The target is a regulator of ribonuclease activity B domain-containing protein from Xanthomonadaceae: MNISSGLLALGFLFATTPGHAASVAERQDASVIEHLKDAGSDLSKPHNIDFFFYFPDQASANAAAIDLRTLGYRIVGIAPTSDESAWHLKALRSMVPELAAMNQSTRELNALAARHGGEYDGWGTSVVD

The starting nanobody, numbered sequentially along its chain: QVQLVESGGGLVQPRGSLRLSCAASGFDLSYYRMSWYRQAPGKEREMVSTITSSGRITNYSDSVKGRFTISRDNAKNTVYLHMNSLKPEDTAVYYCNAGNFGDSPWGQGTQVTVSS

The two are predicted to dock like this:
Amino acid sequence: MNISSGLLALGFLFATTPGHAASVAERQDASVIEHLKDAGSDLSKPHNIDFFFYFPDQASANAAAIDLRTLGYRIVGIAPTSDESAWHLKALRSMVPELAAMNQSTRELNALAARHGGEYDGWGTSVVD
Amino acid sequence: QVQLVESGGGLVQPRGSLRLSCAASGFDLSYYRMSWYRQAPGKEREMVSTITSSGRITNYSDSVKGRFTISRDNAKNTVYLHMNSLKPEDTAVYYCNAGNFGDSPWGQGTQVTVSS
Repeated sequence: MNISSGLLALGFLFATTPGHAASVAERQDASVIEHLKDAGSDLSKPHNIDFFFYFPDQASANAAAIDLRTLGYRIVGIAPTSDESAWHLKALRSMVPELAAMNQSTRELNALAARHGGEYDGWGTSVVD
Repeated sequence: QVQLVESGGGLVQPRGSLRLSCAASGFDLSYYRMSWYRQAPGKEREMVSTITSSGRITNYSDSVKGRFTISRDNAKNTVYLHMNSLKPEDTAVYYCNAGNFGDSPWGQGTQVTVSS
């Protein structure tokens, strides 16, 4: 169900599916893509994209790393924050930064991070000309 | 269009304090992990502190840990660096940056000078 399109009920009049306004996560992806384009990147080409995560402890980060590798991500690094209150994980995957693909990745990675008690904090990449 | 403007620097005595501000325009700061960097003359730019887009997790370089505090006010589209117990080696131009894209714009920076 999407939407918008895609919609909803009514009920009482016509049922349609929504069309819904872009989620915060979808708008975040669109914002990064727009800024990447403005910086001169060729959005038709694969980019080496970094994905940023934080987990409450090393064990959680290591468990998430296993799941990420299964999904085709390479783990660039896992390290504690300076006060060791959290563990940063950086993953990498080569992909074309197309909005629908990035939105799908964002949904998957938010769910993955949440399963391990952590937080997915978005993605970034260098310009590809 | 996208712009980051740092302010709040100045001349301060050792053990003094400053609050730096980073105002973003042309984009919504709440979407981005934000960082402070600094660059002293003749040195490479180095990371000072980071804060997640949610504001829940912060990180600091060893040289500033315990003395500096990063925070954000997404409603004001602004990130802060509260700097306490300043030392001469903190003298540098300070920059903020959005960490989610590789060619994020840099502002002009704000000079912090700590003298005896």

All structures and outcomes here come from computed predictions, and no affinity has been measured.

## Candidate 1: positions 32 and 103

The binder changes Y to G at position 32 (CDR1) and D to V at position 103 (CDR3). Y32 hydrogen-bonds to the target's S31 and H35 and touches V32, while D103 rests against target V127.

Predicted affinity falls below that of the parent, the best design so far. No reliable binding pose emerges. Losing the ring may leave a gap beside the target helix, though either substitution could be responsible.

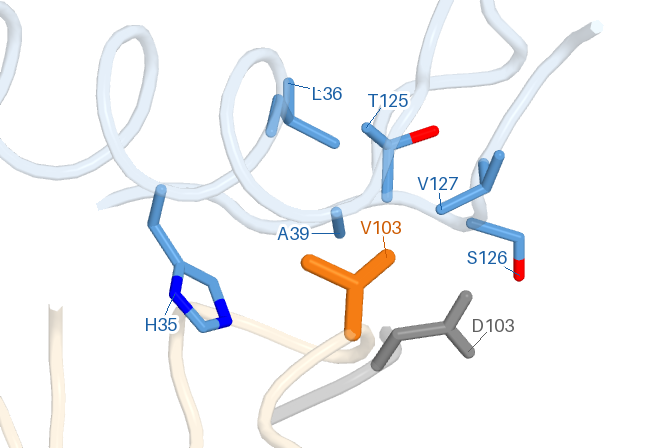
D to V at position 103 near target T125, S126 and V127, with the old side chain gray, the new one orange and the target blue. Throughout, dashed lines are the polar contacts of just the one model drawn; a bond that most other predictions lack is treated as absent in the text.

## Candidate 2: positions 31, 54 and 57

The substitutions are Y to H at position 31 in CDR1, with S to F at 54 and I to L at 57 in CDR2. On the target, these residues respectively touch R27, Q28 and S31, hydrogen-bond to E119, and contact Y54 and A86.

The prediction is a steep decline from the parent, with the pose uncertain. Phenylalanine cannot replace the serine's hydrogen bond, which is one possible cause.

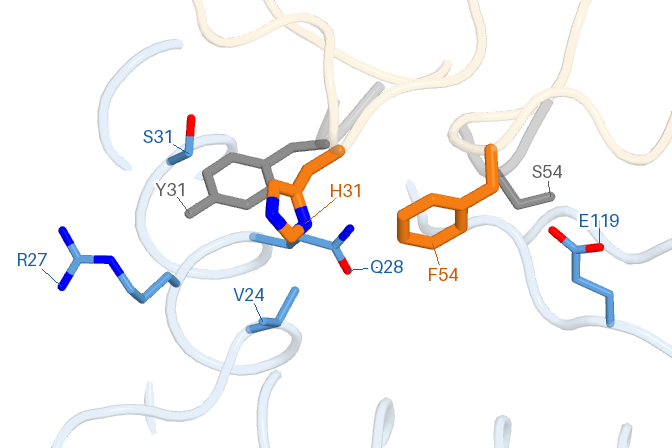
Y to H at position 31 and S to F at 54, overlaid on the parent's pose near target R27, Q28, S31 and E119.

## Candidate 3: position 102

In CDR3, G becomes K at position 102. The glycine's backbone hydrogen-bonds to that of target T125.

The outcome is a predicted gain in binding, making this the new parent. Lysine keeps the backbone bond, lies along target T125 and S126, and forms a salt bridge with target D50. Reaching that acidic residue plausibly explains the gain.

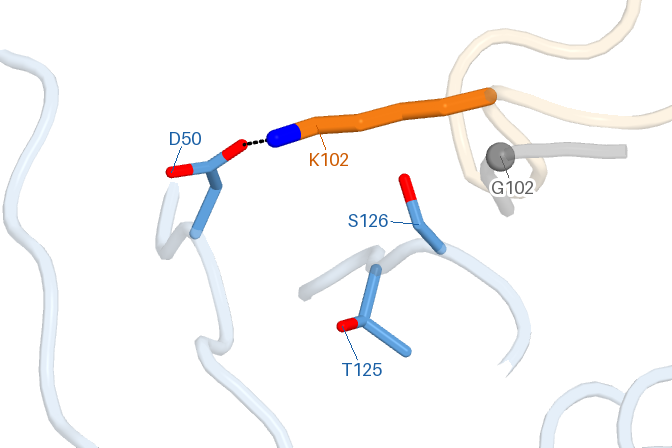
G to K at position 102, with target D50, T125 and S126.

## Candidate 4: positions 52, 53 and 59

CDR2 takes T to I at position 52, S to D at 53 and N to L at 59. T52 touches target Y54 and D121, S53 hydrogen-bonds to D121, and N59 contacts target T81 and bonds to the S82 backbone.

Together these are predicted to hinder binding severely, and the binder cannot be placed reliably. The new aspartate may repel target D121, and leucine cannot make the asparagine's hydrogen bond.

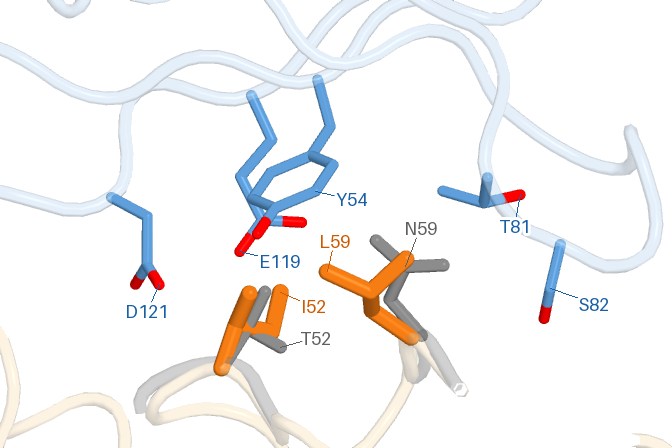
N to L at position 59 and T to I at 52, overlaid on the parent's pose near target Y54, T81, S82 and D121.

## Candidate 5: position 103

D becomes E at position 103, where the aspartate touches target S126 and hydrogen-bonds to the V127 backbone.

Predicted affinity decreases. Glutamate keeps those contacts, but the binder's K102 loses its salt bridge to target D50 and its backbone bond to T125. The longer side chain may nudge the loop out of place.

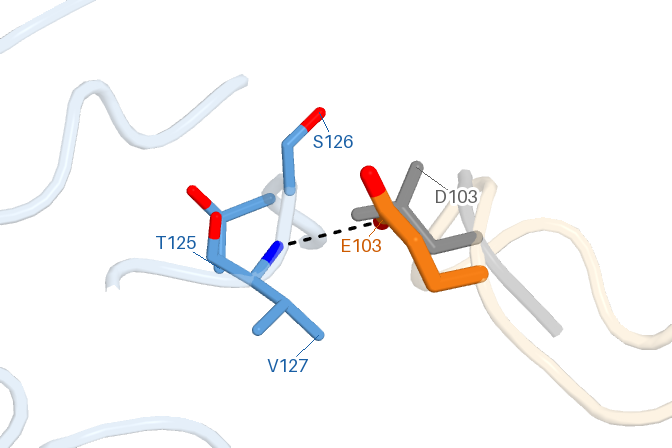
D to E at position 103, with target T125, S126 and V127.

## Candidate 6: positions 32 and 104

This candidate changes Y to F at position 32 and S to K at 104 in CDR3. Y32 hydrogen-bonds to target S31, while S104 has no consistent partner.

The computed verdict is an improvement, and both substitutions carry forward. F32 nestles against target Q28, S31 and V32, and K104 reaches target H35. The tyrosine hydroxyl seems dispensable, though neither change can claim the gain alone.

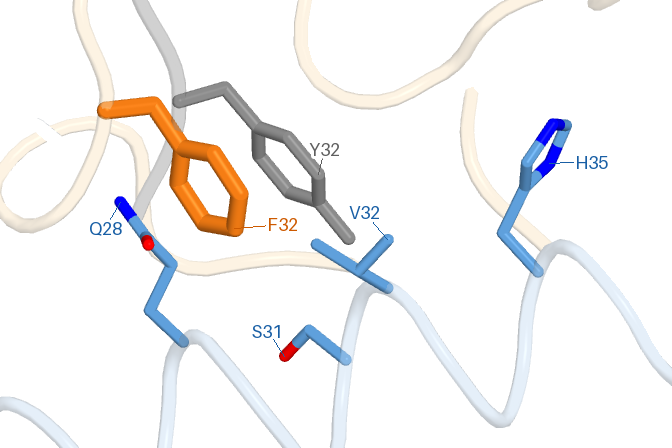
Y to F at position 32, with target Q28, S31, V32 and H35.

## Candidate 7: positions 59 and 103

N to A at position 59 accompanies D to E at 103. N59 touches target T81 and bonds to the S82 backbone, while D103 lies against target S126 and bonds to V127.

The result is a predicted loss of binding. Alanine gives up the S82 bond, and glutamate trades target S126 for A39. The glutamate was already unfavorable alone, so the alanine's share is unclear.

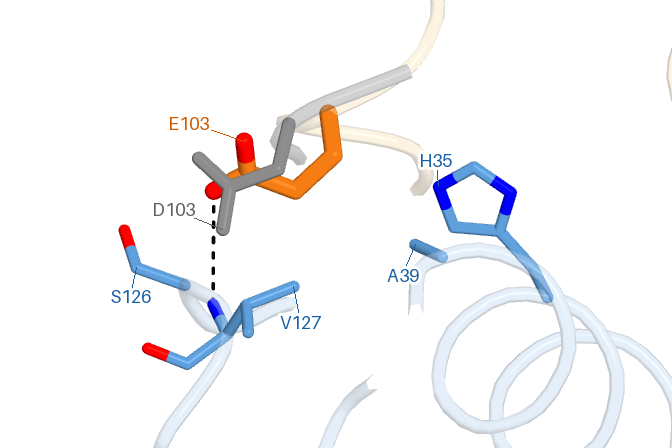
D to E at position 103, with target A39, S126 and V127.

## Candidate 8: positions 52 and 57

The binder changes T to S at position 52 and I to Y at 57. Both old residues touch target Y54, with T52 also meeting D121 and I57 meeting A86.

The pair is predicted to be binding-neutral, so the parent stays. Serine loses target D121, while tyrosine adds target E119. Both retain Y54, which may matter more.

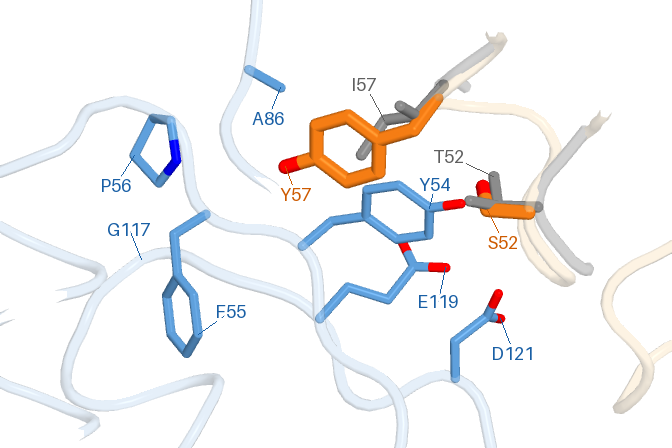
I to Y at position 57 and T to S at 52, with target Y54, A86, E119 and D121.

## Candidate 9: positions 31, 101 and 102

Here Y becomes F at position 31, F becomes G at 101 in CDR3, and K becomes N at 102. Y31 hydrogen-bonds to target R27 and Q28, F101 covers target S31, V32 and H35, and K102 pairs with target D50.

Predicted affinity drops sharply. F31 loses the R27 bond, G101 makes no lasting contact, and N102 only grazes target S126. The hydrophobic and charged contacts lost together probably add up.

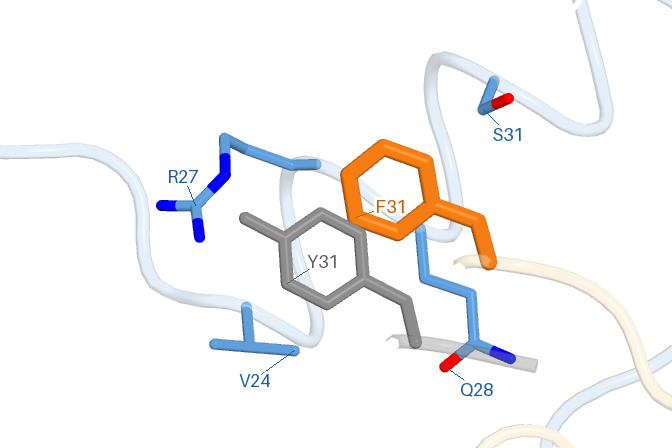
Y to F at position 31, with target V24, R27, Q28 and S31.

## Candidate 10: positions 54 and 101

S to G at position 54 comes with F to Y at 101. The serine bonds to target E119, and the phenylalanine sits against target S31, V32 and H35.

The modelled result is a large decline. Glycine loses E119, while tyrosine exchanges S31 and V32 for target L36 and a bond to the H35 backbone. Either the missing serine bond or the altered ring contacts could be costly.

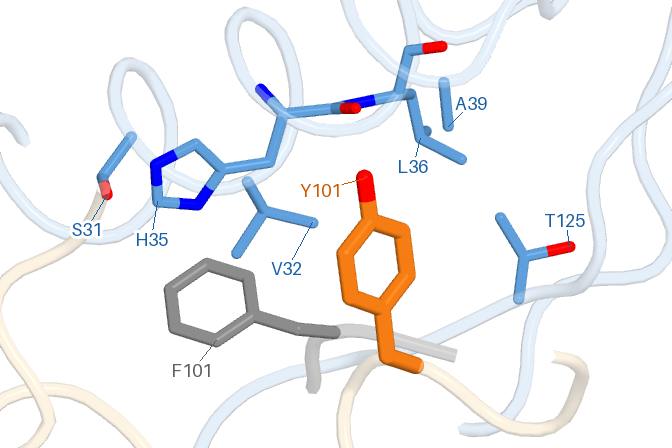
F to Y at position 101, with target S31, V32, H35 and L36.

## Candidate 11: position 57

I to Y at position 57 now appears alone. The isoleucine touches target Y54 and A86.

No real change in binding is predicted, and the parent stands. Tyrosine keeps both partners and adds target E119, suggesting room for bulk but little reward for it.

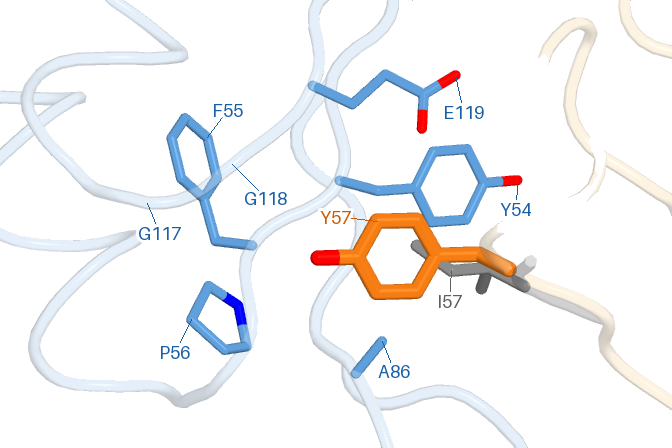
I to Y at position 57, with target Y54, A86 and E119.

## Candidate 12: positions 50, 53 and 57

CDR2 changes T to L at position 50, S to I at 53 and I to K at 57. T50 brushes target Y54, S53 hydrogen-bonds to target D121, and I57 touches target Y54 and A86.

These are predicted to help binding greatly, and all carry forward. I53 keeps the backbone bond to D121 and reaches target Q28, while L50 and K57 keep their predecessors' partners. Extra nonpolar contact may contribute, as may positive charge near target E119, although K57 shows no salt bridge. The credit cannot be divided.

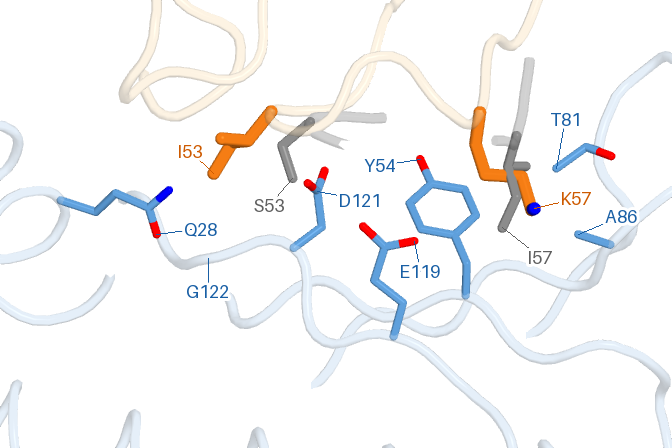
I to K at position 57 and S to I at 53, with target Q28, Y54, A86, E119 and D121.

## Candidate 13: positions 33, 54 and 101

The substitutions are R to P at position 33 in CDR1, S to H at 54 and F to R at 101. R33 touches target F52 and forms a salt bridge with D121, S54 bonds to target E119, and F101 contacts target V32, H35 and L36.

Predicted affinity falls steeply, and no dependable pose is found. Proline removes a charge partner and may distort the backbone, while arginine seems ill-suited to a largely nonpolar patch.

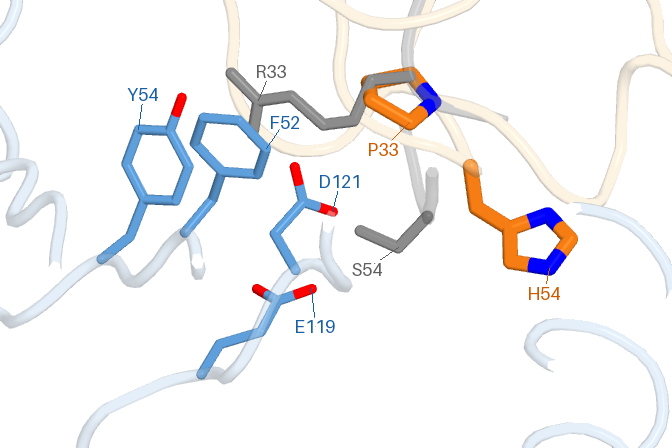
S to H at position 54 and R to P at 33, overlaid on the parent's pose near target F52, E119 and D121.

## Candidate 14: position 101

F becomes E at position 101, replacing the ring that lies against target V32, H35 and L36.

The prediction is a decline from the parent. Glutamate finds no stable partner, and the binder's N100 loses its bonds to target W123 and T125. The ring probably both covers the helix and steadies CDR3.

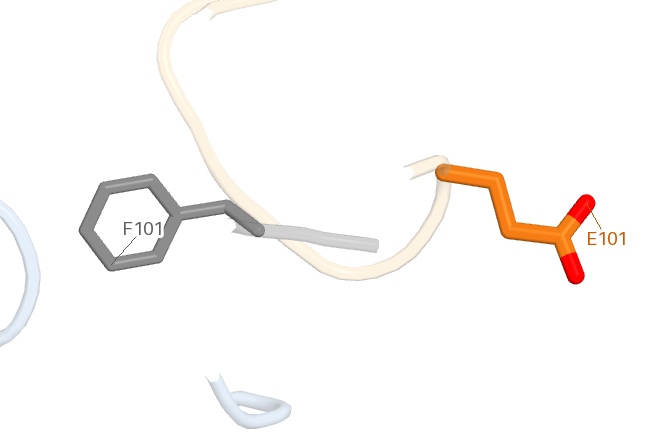
F to E at position 101, with the parent overlaid on the new pose and no target residue near enough to draw.

## Candidate 15: position 53

I becomes V at position 53. The isoleucine touches target Q28 and D121, bonding to the latter through its backbone.

Predicted binding is essentially unchanged, so isoleucine stays. Valine keeps D121 but loses Q28, which suggests that the Q28 contact contributes little.

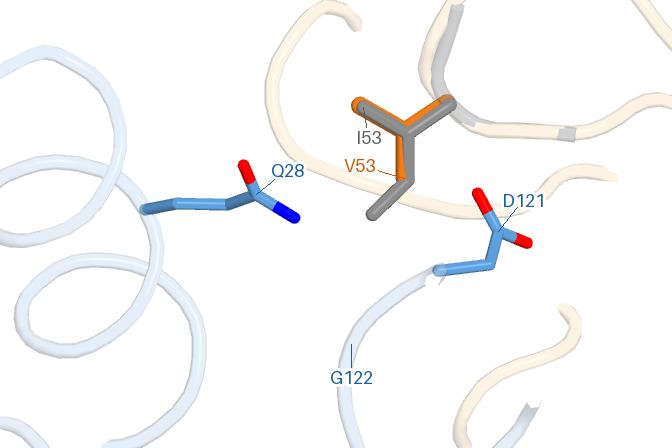
I to V at position 53, with target Q28, D121 and G122.

## Candidate 16: position 100

In CDR3, N becomes Y at position 100. The asparagine hydrogen-bonds to the backbone of target W123 and T125.

This substitution is predicted to hinder binding strongly. Tyrosine presses against target D50, F52 and G124 but loses those bonds. The exposed target backbone apparently needs a compact polar partner more than a ring.

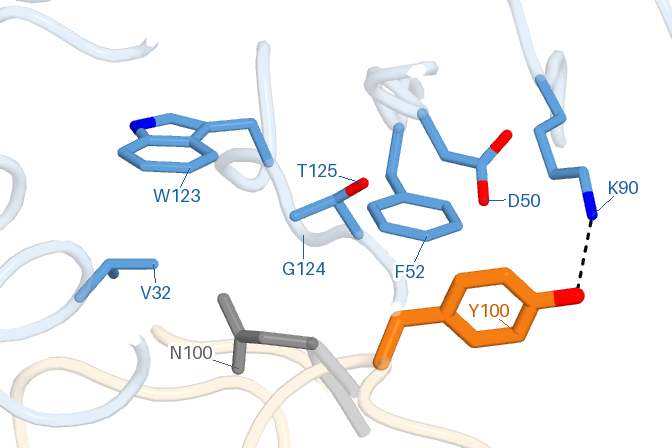
N to Y at position 100, with target D50, F52, W123, G124 and T125.

## Candidate 17: positions 54 and 105

S to K at position 54 joins P to T at 105. S54 bonds to target E119, and P105 rests on target H35.

Predicted affinity decreases greatly. Despite its charge, lysine misses E119 and only skims target D121. Threonine just brushes target A39, and the binder's N100 loses its T125 bond. Poor lysine fit and a loosened CDR3 are both plausible causes.

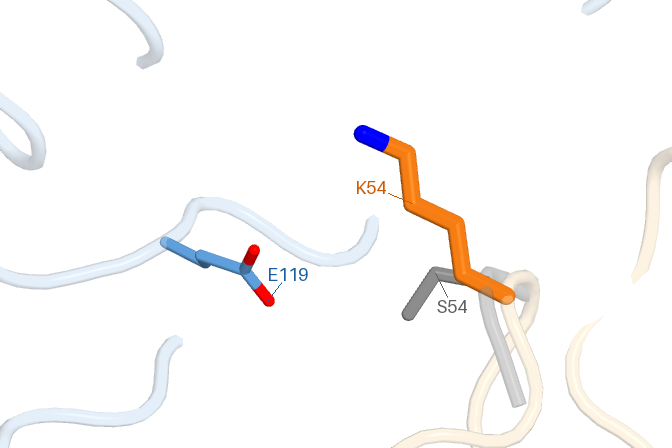
S to K at position 54, with target E119.

## Candidate 18: position 32

F becomes W at position 32, where the ring touches target S31, V32 and H35.

The computed verdict is a decline from the parent. Tryptophan keeps those partners and adds a hydrogen bond to S31, so the contacts do not explain the loss.

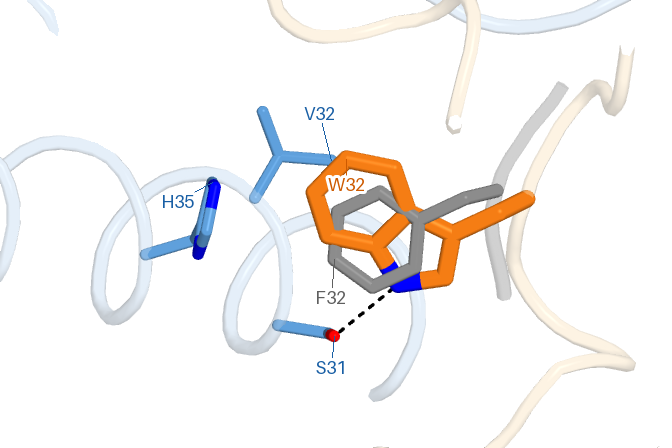
F to W at position 32, with target S31, V32 and H35.

## The final design

Candidate 12 is the overall best, predicted to bind far better than the start and with a confidently modelled interface. It carries F32, L50, I53, K57, K102 and K104.

Its sequence: QVQLVESGGGLVQPRGSLRLSCAASGFDLSYFRMSWYRQAPGKEREMVSLITISGRKTNYSDSVKGRFTISRDNAKNTVYLHMNSLKPEDTAVYYCNAGNFKDKPWGQGTQVTVSS

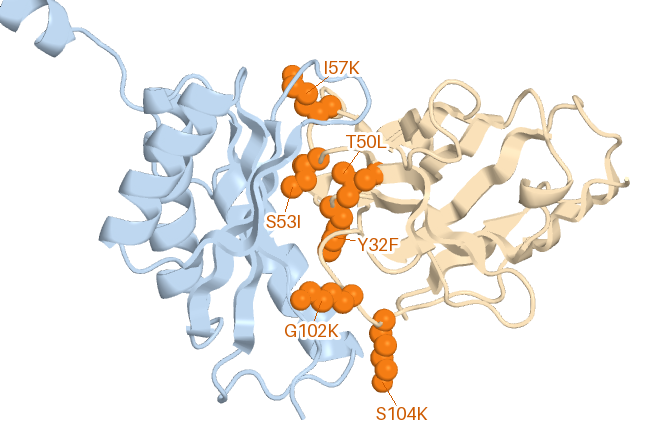
The final complex, with the target pale blue, the binder pale orange and the substituted side chains as orange spheres.

## What the predictions favor

Against the target helix around V32, H35 and L36, the predictions favor phenylalanine at binder positions 32 and 101. Avoid tryptophan at 32 and glutamate at 101. Binder Y31 and P105 also meet this helix, though neither is tested alone.

Along target W123 to V127, they favor asparagine at binder position 100 over a bulky ring, and aspartate over glutamate at 103. Lysine is preferred to glycine at 102, although its salt bridge to target D50 is not a steady feature of the final model.

Near the target's acidic E119 and D121, the best design uses R33 and R56 for salt bridges and S54 for a hydrogen bond. Every candidate replacing S54 fares far worse in the predictions, though always alongside other substitutions. Binder position 53 accepts isoleucine or valine, while an acid there looks risky. Position 57 tolerates varied side chains against target Y54, and N59 is worth provisionally keeping for its bonds to target S82.